Interviewer: What chemical problem does this site pose?

Designer: The target is a NifU N-terminal domain-containing protein from Gammaproteobacteria. Its mostly helical site mixes alanines and leucines with charged side chains, so a binder must cover greasy surface while accommodating both kinds of charge. Every structure and outcome here is a model's prediction, not a measurement.

Interviewer: The target sequence is: MNPYSVRVREYFAEAAHAGDVAGGVSVLVDEQDVCLQFSASAEGDRVGAMRFRARACPHVIAAAEAACAALEGRPAADLIEFSARDLMDNLSVPVEKTGRILVLEDAIRALGQQVATDTGP

The starting binder, a nanobody, is: QVQLVESGGGLVQAGGSLRLSCTASGRTFSIIDMAWFRQAPGKEREFLATVLWTSGNAYYMDSVKGRFTISRDKGKNTVYLQMDSLKPEDTAVYYCTAFIYRGNFEDYWGQGTQVTVSS

This is the structural model for those sequences.
């Protein structure tokens, strides 16, 4: 069993960060067969809750779950500088789907910019 | 720099039990999942079980399902493997792994702990 294929399967099946953050900031992207929304609350200079909704392949959904698990509770600057490159290998993303992971990366970076703007005094 | 340190290995008679622990330590990291592997002499490394860090949900390979239980303590950054009804074929070095984010995503591996089950 390829451990990366187990990871995609389990993250897809157990997407603990699926949903919305009511009253938070959000970004919606719909391109390259990816319809993806991220939402987040701001807690000072940090991301509080972070959630996603997606209509996309299991690799994108697994990547969204991994990103939320990684970034929840971190400074907004971490979202602005987020790189999804490692997820392409860690989740065994087929070469033809790597563009979808870059769409996800751009969405997260845009979300980070909105969190940073909304937390200004 | 995340380090994983396993403990709890040793010698046990067939039918006995052991509990392995593995603690992740370091500065500023997020755990995504943790898992256990084992490697018997002359064999390839074998995946056993994983636990998703946020939910606590676990997945097991058939070879250990029902005998082994993986669990985690988020506050201690620690994963456990409770091993019951041990058999001589469970003799191996047991490795803990963690999928971790700290500016990038990376799998980390412990050094391993020996489990020996005598007949």
């Amino acid at each position: 069993m390829n451990p990366y294929s187990v990871r995609v399967r389990e993250y897809f099946a157990e997407a603990a960060h699926a949903g919305d953050v009511a009253g938070g900031v959000s970004v919606l992207v719909d391109e390259q067969d990816v319809c993806l929304q991220f939402s987040a609350s701001a807690e000072g200079d940090r991301v509080g809750a972070m959630r996603f909704r997606a209509r996309a392949c299991p690799h994108v959904i697994a990547a969204a779950e991994a990103a939320c698990a990684a970034l929840e509770g971190r400074p907004a600057a971490d979202l602005i500088e987020f790189s999804a490159r490692d997820l392409m290998d860690n989740l065994s993303v087929p070469v033809e789907k790597t563009g979808r992971i870059l769409v996800l990366e751009d969405a997260i970076r845009a979300l980070g910019q909105q969190v940073a703007t909304d937390t200004g005094p | 720099q995340v380090q994983l340190v396993e403990s709890g290995g040793g010698l046990v008679q067939a039918g006995g039990s052991l509990r392995l622990s593995c603690t992740a330590s370091g500065r500023t990291f997020s755990i995504i999942d943790m898992a256990w592997f084992r490697q018997a002499p002359g064999k390839e490394r074998e995946f056993l079980a994983t636990v998703l860090w946020t939910s606590g949900n676990a997945y097991y390979m058939d070879s250990v399902k029902g005998r082994f239980t993986i669990s985690r303590d988020k506050g201690k950054n620690t994963v456990y493997l409770q091993m019951d009804s041990l058999k001589p074929e469970d003799t191996a070095v047991y490795y803990c792994t963690a999928f971790i984010y700290r500016g990038n995503f990376e799998d980390y591996w412990g050094q391993g702990t020996q489990v020996t089950v005598s007949s």

Numbering is sequential along each chain, not an antibody scheme. The first step mutates the binder's phenylalanine 105 to isoleucine. In the CDR3 loop, Phe105 packs against the target's Ala66, Ala70, Phe82, Asp86 and Leu87, and its backbone hydrogen-bonds to Asp86. Is the mutant a worse binder?

Designer: Yes, it is predicted to bind far worse, with no reliable pose. A shorter, branched side chain probably cannot cover this largely hydrophobic patch as a flat ring does.

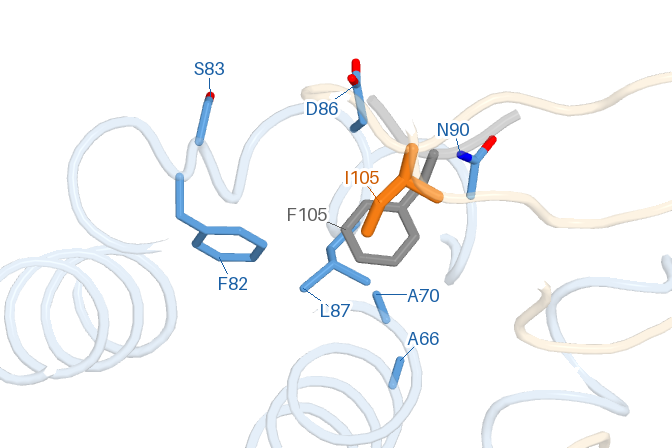
Phenylalanine 105 to isoleucine near the target's Ala70, Phe82 and Leu87, with the old side chain gray, the new orange and target residues blue. Dashes in these pictures mark polar contacts in a single prediction; a bond that most other predictions lack is treated as absent in the text.

Interviewer: Next, in CDR1, come threonine 28 to alanine, phenylalanine 29 to tyrosine and aspartate 33 to tryptophan. The first two only graze the target's Arg74, while Asp33 salt-bridges its Arg7 and hydrogen-bonds to its Tyr11. Would the complex be more or less stable?

Designer: Much less stable, by prediction, and its arrangement is uncertain. Losing the carboxylate is my main suspect, though this step doesn't isolate it.

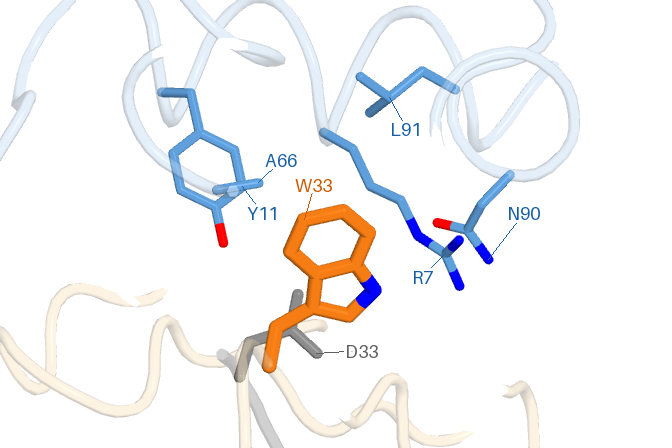
Aspartate 33 to tryptophan near the target's Arg7 and Tyr11.

Interviewer: Take aspartate 33 to tryptophan with leucine 52 to tyrosine and phenylalanine 105 to histidine. Besides the Asp33 and Phe105 contacts, this involves Leu52, in CDR2, which rests on the target's Glu10, Tyr11 and Glu14. What is that likely to do to binding?

Designer: Likely diminish it greatly; the model cannot place the binder confidently. A lost salt bridge, extra bulk or a more polar ring could each contribute.

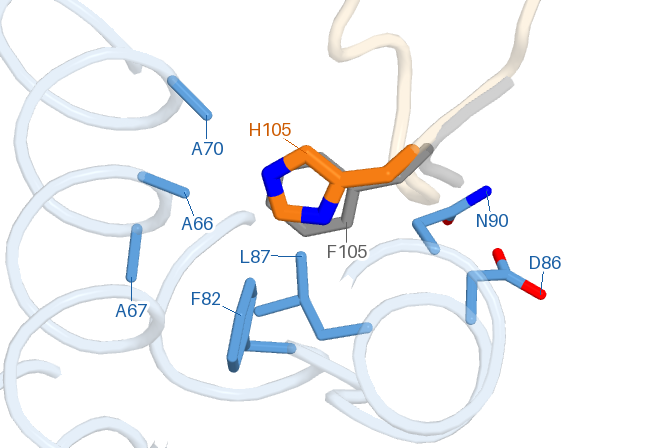
Phenylalanine 105 to histidine, laid on the earlier pose, near the target's Phe82 and Leu87.

Interviewer: Now serine 30 to alanine, tyrosine 101 to phenylalanine and phenylalanine 105 to tyrosine. Ser30 hydrogen-bonds to the target's Arg74 and Ala70 backbone. Tyr101 lies against its Ala70, Leu71, Arg74 and Phe82, and Phe105 covers the hydrophobic patch. Is this worse than the running best?

Designer: Yes, far worse in the prediction, without a dependable pose. Each mutation merely removes or adds a hydroxyl, so at least one position seems particular about polarity.

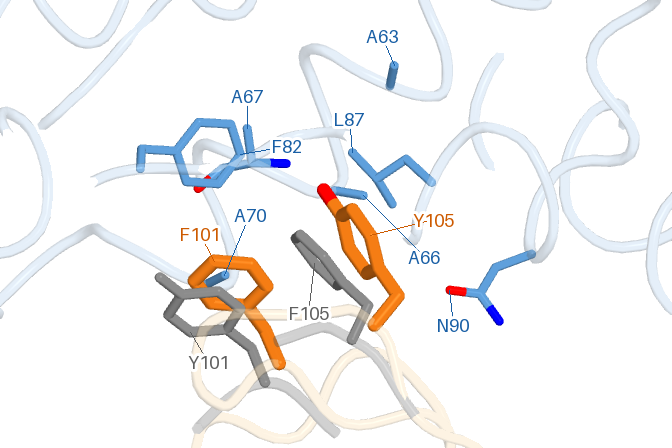
Phenylalanine 105 to tyrosine and tyrosine 101 to phenylalanine, laid on the earlier pose, near the target's Ala70 and Phe82.

Interviewer: With isoleucine 32 to valine and phenylalanine 105 to valine, is the complex more or less stable? Ile32 touches the target's Tyr11, Ala66, Ala69 and Ala70, adjoining Phe105's patch.

Designer: It is predicted to be far less stable, with no trustworthy geometry. Both side chains shrink, probably leaving the alanine-rich surface poorly covered.

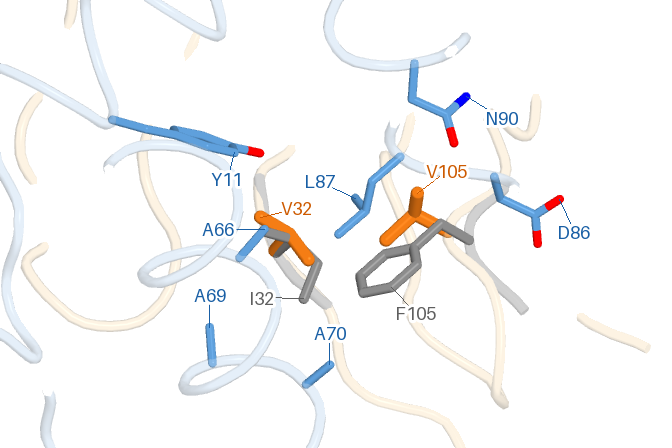
Phenylalanine 105 to valine and isoleucine 32 to valine, laid on the earlier pose, near the target's Ala66 and Ala70.

Interviewer: What about isoleucine 32 to leucine, on those same alanines, plus aspartate 107 to glutamate? Asp107 salt-bridges the target's Arg7.

Designer: They are expected to enhance binding, and this becomes the running best. Leu32 keeps the alanines but leaves Tyr11, Glu107 keeps the bridge, and the binder's Ser55 gains a hydrogen bond to the target's Glu14. Its Ser30, Asn57 and Tyr101 lose some packing. The interface may settle more comfortably, but neither mutation can claim the credit alone.

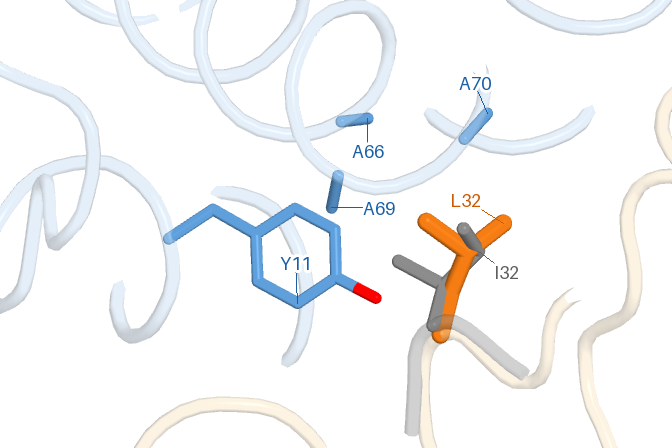
Isoleucine 32 to leucine near the target's Tyr11, Ala66, Ala69 and Ala70.

Interviewer: On that design, consider serine 55 to isoleucine, tyrosine 59 to tryptophan and phenylalanine 105 to methionine. Ser55 bonds to the target's Glu14, Tyr59 lies on its Val6, Arg9 and Glu10, and Phe105 holds its patch. Does this bind worse?

Designer: Yes, far worse by prediction, and no clear pose emerges. Removing Ser55's hydroxyl and Phe105's ring may both cost something.

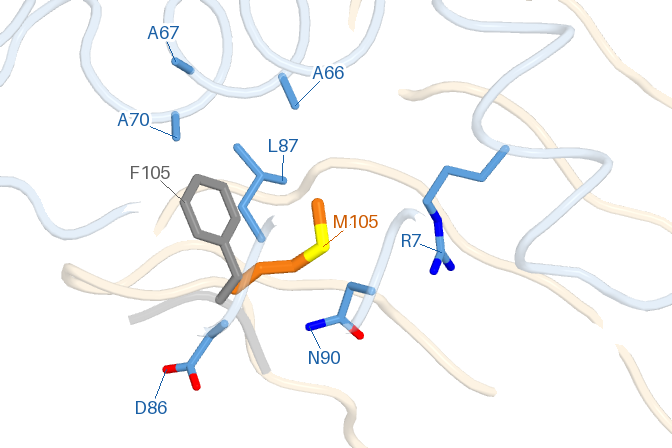
Phenylalanine 105 to methionine, laid on the earlier pose, near the target's Ala70 and Leu87.

Interviewer: Then leucine 32 to lysine, aspartate 33 to glutamine and phenylalanine 99 to leucine. Leu32 covers the target's alanines, Asp33 holds its Arg7 and Tyr11, and Phe99 packs against its Arg7, Tyr11 and Asn90. More stable or less?

Designer: Much less stable in the model, with placement unresolved. Plausibly a charge suits the alanines poorly, while Arg7 loses an acidic partner and an aromatic neighbor.

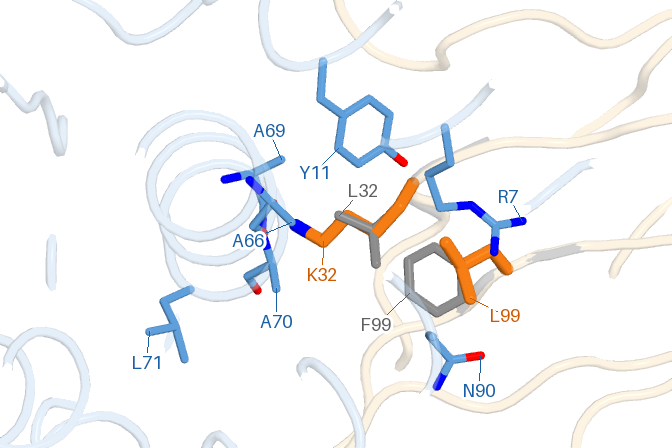
Leucine 32 to lysine and phenylalanine 99 to leucine, laid on the earlier pose, near the target's Arg7, Tyr11 and Ala70.

Interviewer: What are aspartate 33 to glutamate, leucine 52 to lysine and serine 55 to lysine likely to do? Asp33 engages the target's Arg7 and Tyr11, and the other two both meet its Glu14.

Designer: Likely diminish binding. Lys52 salt-bridges Glu14 and bonds to the target's Glu10 backbone, but Lys55 only packs, without serine's hydrogen bond. Glu33 keeps the Arg7 bridge and loses the Tyr11 bond. The new charge pair apparently doesn't repay those losses.

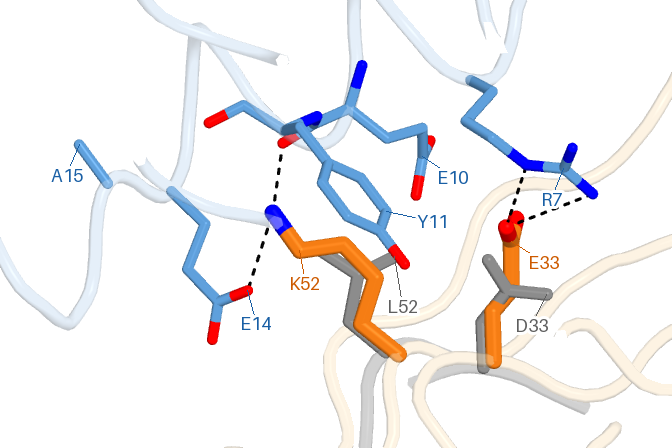
Leucine 52 to lysine and aspartate 33 to glutamate near the target's Arg7, Tyr11 and Glu14.

Interviewer: Next are phenylalanine 99 to tyrosine, arginine 102 to glutamine and phenylalanine 105 to lysine. Phe99 lies by the target's Arg7, Arg102 brushes its Arg74, and Phe105 covers its Phe82 and Leu87. Is this a worse binder?

Designer: Yes, predicted to be far worse, with no convincing pose. Lysine on the hydrophobic patch is one likely cause.

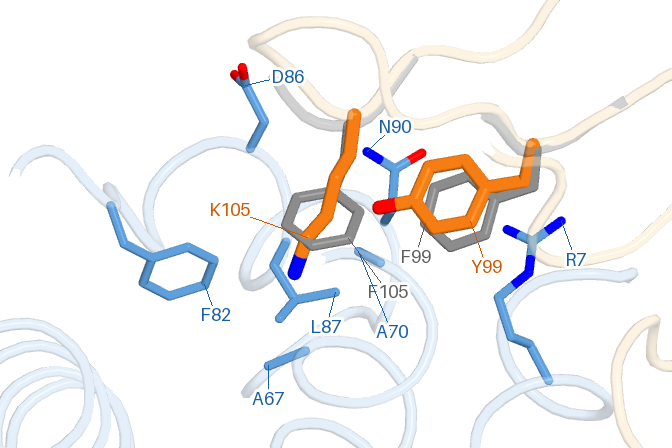
Phenylalanine 105 to lysine and phenylalanine 99 to tyrosine, laid on the earlier pose, near the target's Arg7, Phe82 and Leu87.

Interviewer: Suppose serine 30 to threonine accompanies aspartate 33 to glutamate. Ser30 now only skims the target's Ala70 and Arg74; Asp33 still holds its Arg7 and Tyr11. How does stability change?

Designer: It is predicted to fall, although Thr30 bonds to Arg74 and the binder gains contacts near the target's N-terminus. Glu33 again keeps the bridge but misses Tyr11, suggesting that aspartate's shorter reach suits both partners.

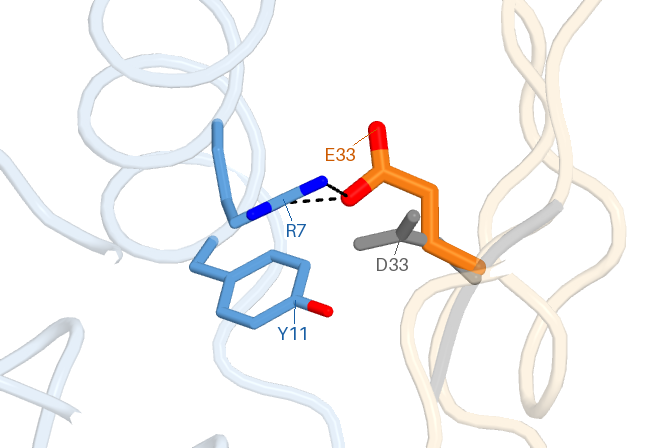
Aspartate 33 to glutamate near the target's Arg7 and Tyr11.

Interviewer: What might phenylalanine 99 to lysine and tyrosine 101 to asparagine do? Phe99 touches the target's Arg7, Tyr11 and Asn90, and Tyr101 its Ala70, Leu71 and Arg74.

Designer: Likely diminish binding sharply; the pose becomes uncertain. Both rings disappear, and lysine may also repel Arg7.

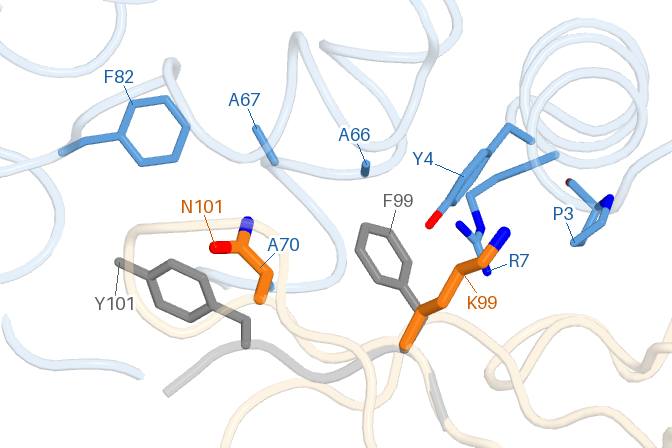
Phenylalanine 99 to lysine and tyrosine 101 to asparagine, laid on the earlier pose, near the target's Arg7 and Ala70.

Interviewer: At those same contacts, do phenylalanine 99 to tyrosine and tyrosine 101 to serine give a worse binder?

Designer: Yes, a far worse one by prediction, with no settled pose. Serine probably covers too little, though Tyr99's hydroxyl could also interfere.

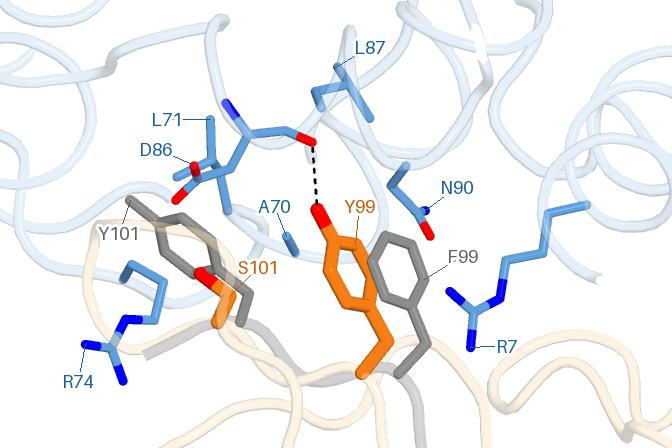
Phenylalanine 99 to tyrosine and tyrosine 101 to serine near the target's Arg7, Leu71 and Arg74.

Interviewer: Take phenylalanine 99 to tryptophan alone, against the target's Arg7, Tyr11 and Asn90. Is the complex more or less stable?

Designer: More stable, the model predicts, making this the running best. Trp99 retains those contacts, reaches the target's Ala66, Leu87 and Leu91, and hydrogen-bonds to Asn90. The larger ring seems to fill spare room while offering a hydrogen-bond donor.

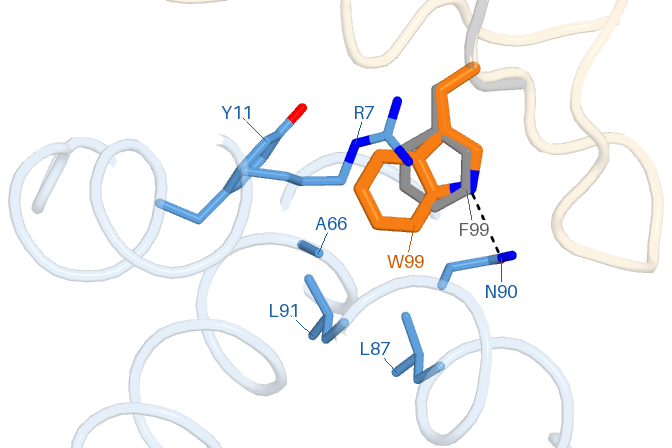
Phenylalanine 99 to tryptophan near the target's Arg7, Leu87, Asn90 and Leu91.

Interviewer: What is tyrosine 101 to lysine likely to do? Tyr101 packs on the target's Ala70, Leu71 and Arg74, with a backbone hydrogen bond to Arg74.

Designer: Likely diminish binding greatly, leaving no credible pose. This lone mutation implicates position 101 directly. A flexible cation probably packs poorly there and repels Arg74.

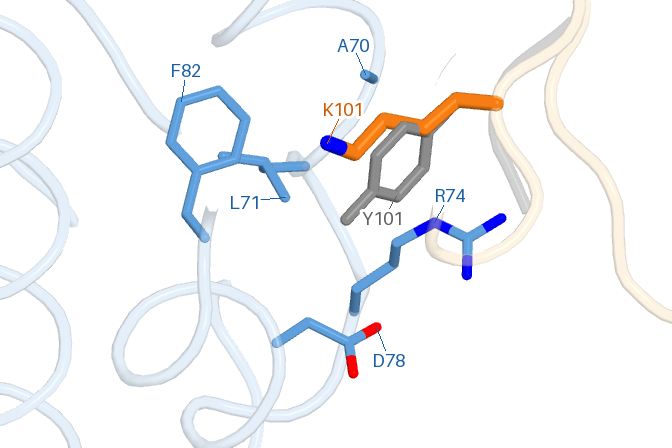
Tyrosine 101 to lysine, laid on the earlier pose, near the target's Leu71 and Arg74.

Interviewer: Now aspartate 33 to methionine, leucine 52 to lysine and phenylalanine 105 to leucine. The old residues meet the target's Arg7, Glu14 and Leu87, respectively, among others. Is this worse than the running best?

Designer: Yes, predicted binding is far worse, and the orientation is unclear. Lys52 appeared earlier in a design that kept its pose, so I suspect the missing carboxylate and ring.

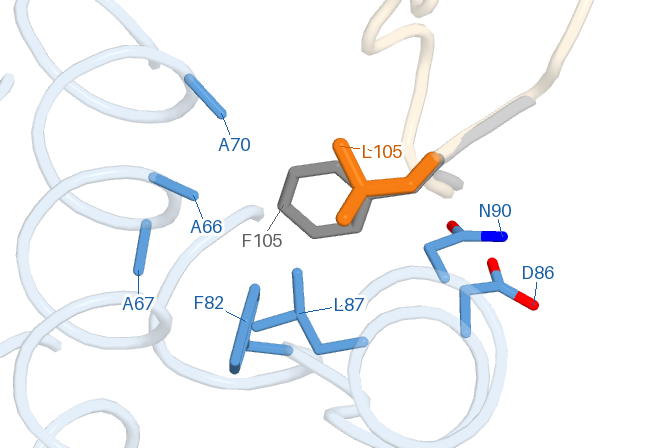
Phenylalanine 105 to leucine, laid on the earlier pose, near the target's Phe82 and Leu87.

Interviewer: Consider phenylalanine 29 to valine, asparagine 57 to arginine and glutamate 107 to asparagine. Phe29 grazes the target's Arg74, Asn57 hydrogen-bonds to its Glu14, and Glu107 salt-bridges its Arg7. More stable or less?

Designer: More stable by prediction, so all three enter the running best. Arg57 salt-bridges the target's Glu10, Asn107 hydrogen-bonds to Arg7, and Val29 stays peripheral. The binder's Thr28 backbone now bonds to Arg74, and its Ser30 regains Ala70. The new bridge or a repositioned CDR1 could explain the gain.

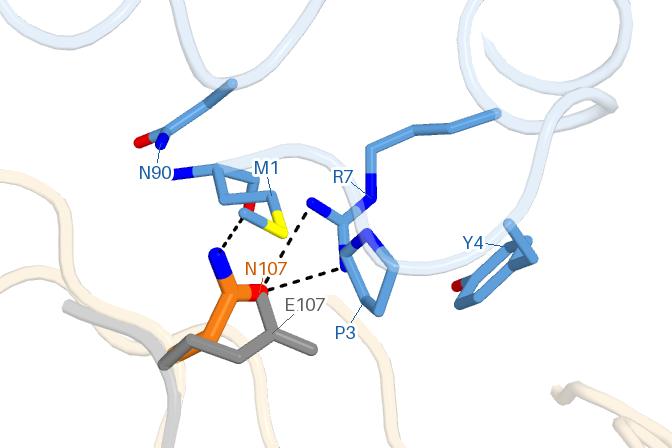
Glutamate 107 to asparagine near the target's Tyr4 and Arg7.

Interviewer: What is serine 55 to aspartate likely to do? Ser55 hydrogen-bonds to the target's Glu14 through both backbone and side chain.

Designer: Likely diminish binding. Asp55 loses those bonds and hardly reaches Glu14, presumably because the carboxylates repel.

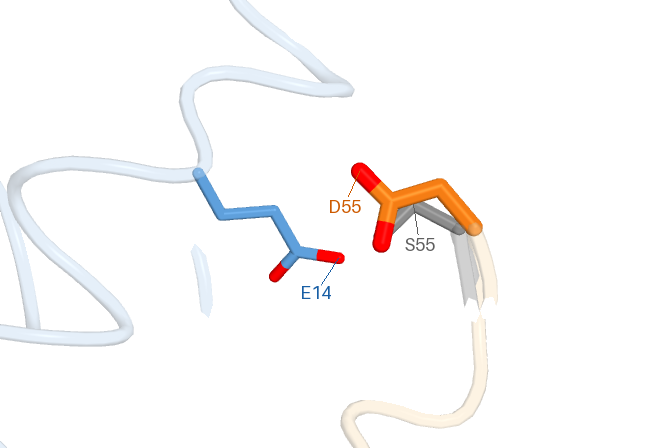
Serine 55 to aspartate near the target's Glu14.

Interviewer: Which design is best overall?

Designer: The one carrying Val29, Leu32, Arg57, Trp99 and Asn107. It is predicted to bind far better than the start, with a confidently modelled interface. Its sequence is: QVQLVESGGGLVQAGGSLRLSCTASGRTVSILDMAWFRQAPGKEREFLATVLWTSGRAYYMDSVKGRFTISRDKGKNTVYLQMDSLKPEDTAVYYCTAWIYRGNFENYWGQGTQVTVSS

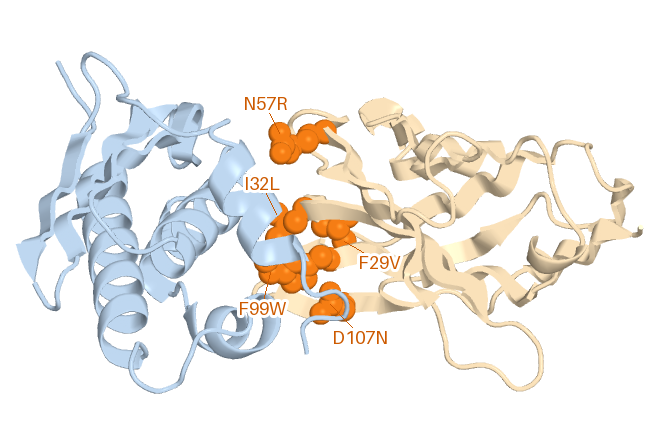
The final complex, with the target pale blue, the binder pale orange and side chains that differ from the start as orange spheres.

Interviewer: So what does this target want from a binder?

Designer: The predictions favor an aromatic CDR3: Trp99 between the target's Arg7, Tyr11 and Leu91, Tyr101 against its Leu71 and Arg74, and Phe105 on its Phe82 and Leu87. Each has support from a single mutation.

They also favor a hydroxyl at binder position 55, facing the target's Glu14. With less certainty, because those mutations come in groups, they favor Leu32 over the target's alanines, a short acid at 33 for its Arg7 and Tyr11, and Arg57 opposite its Glu10. Position 107 can meet Arg7 with a neutral amide.

They argue against shrinking the aromatic rings, putting charges on the hydrophobic patch, and facing Arg74 or Glu14 with a like charge.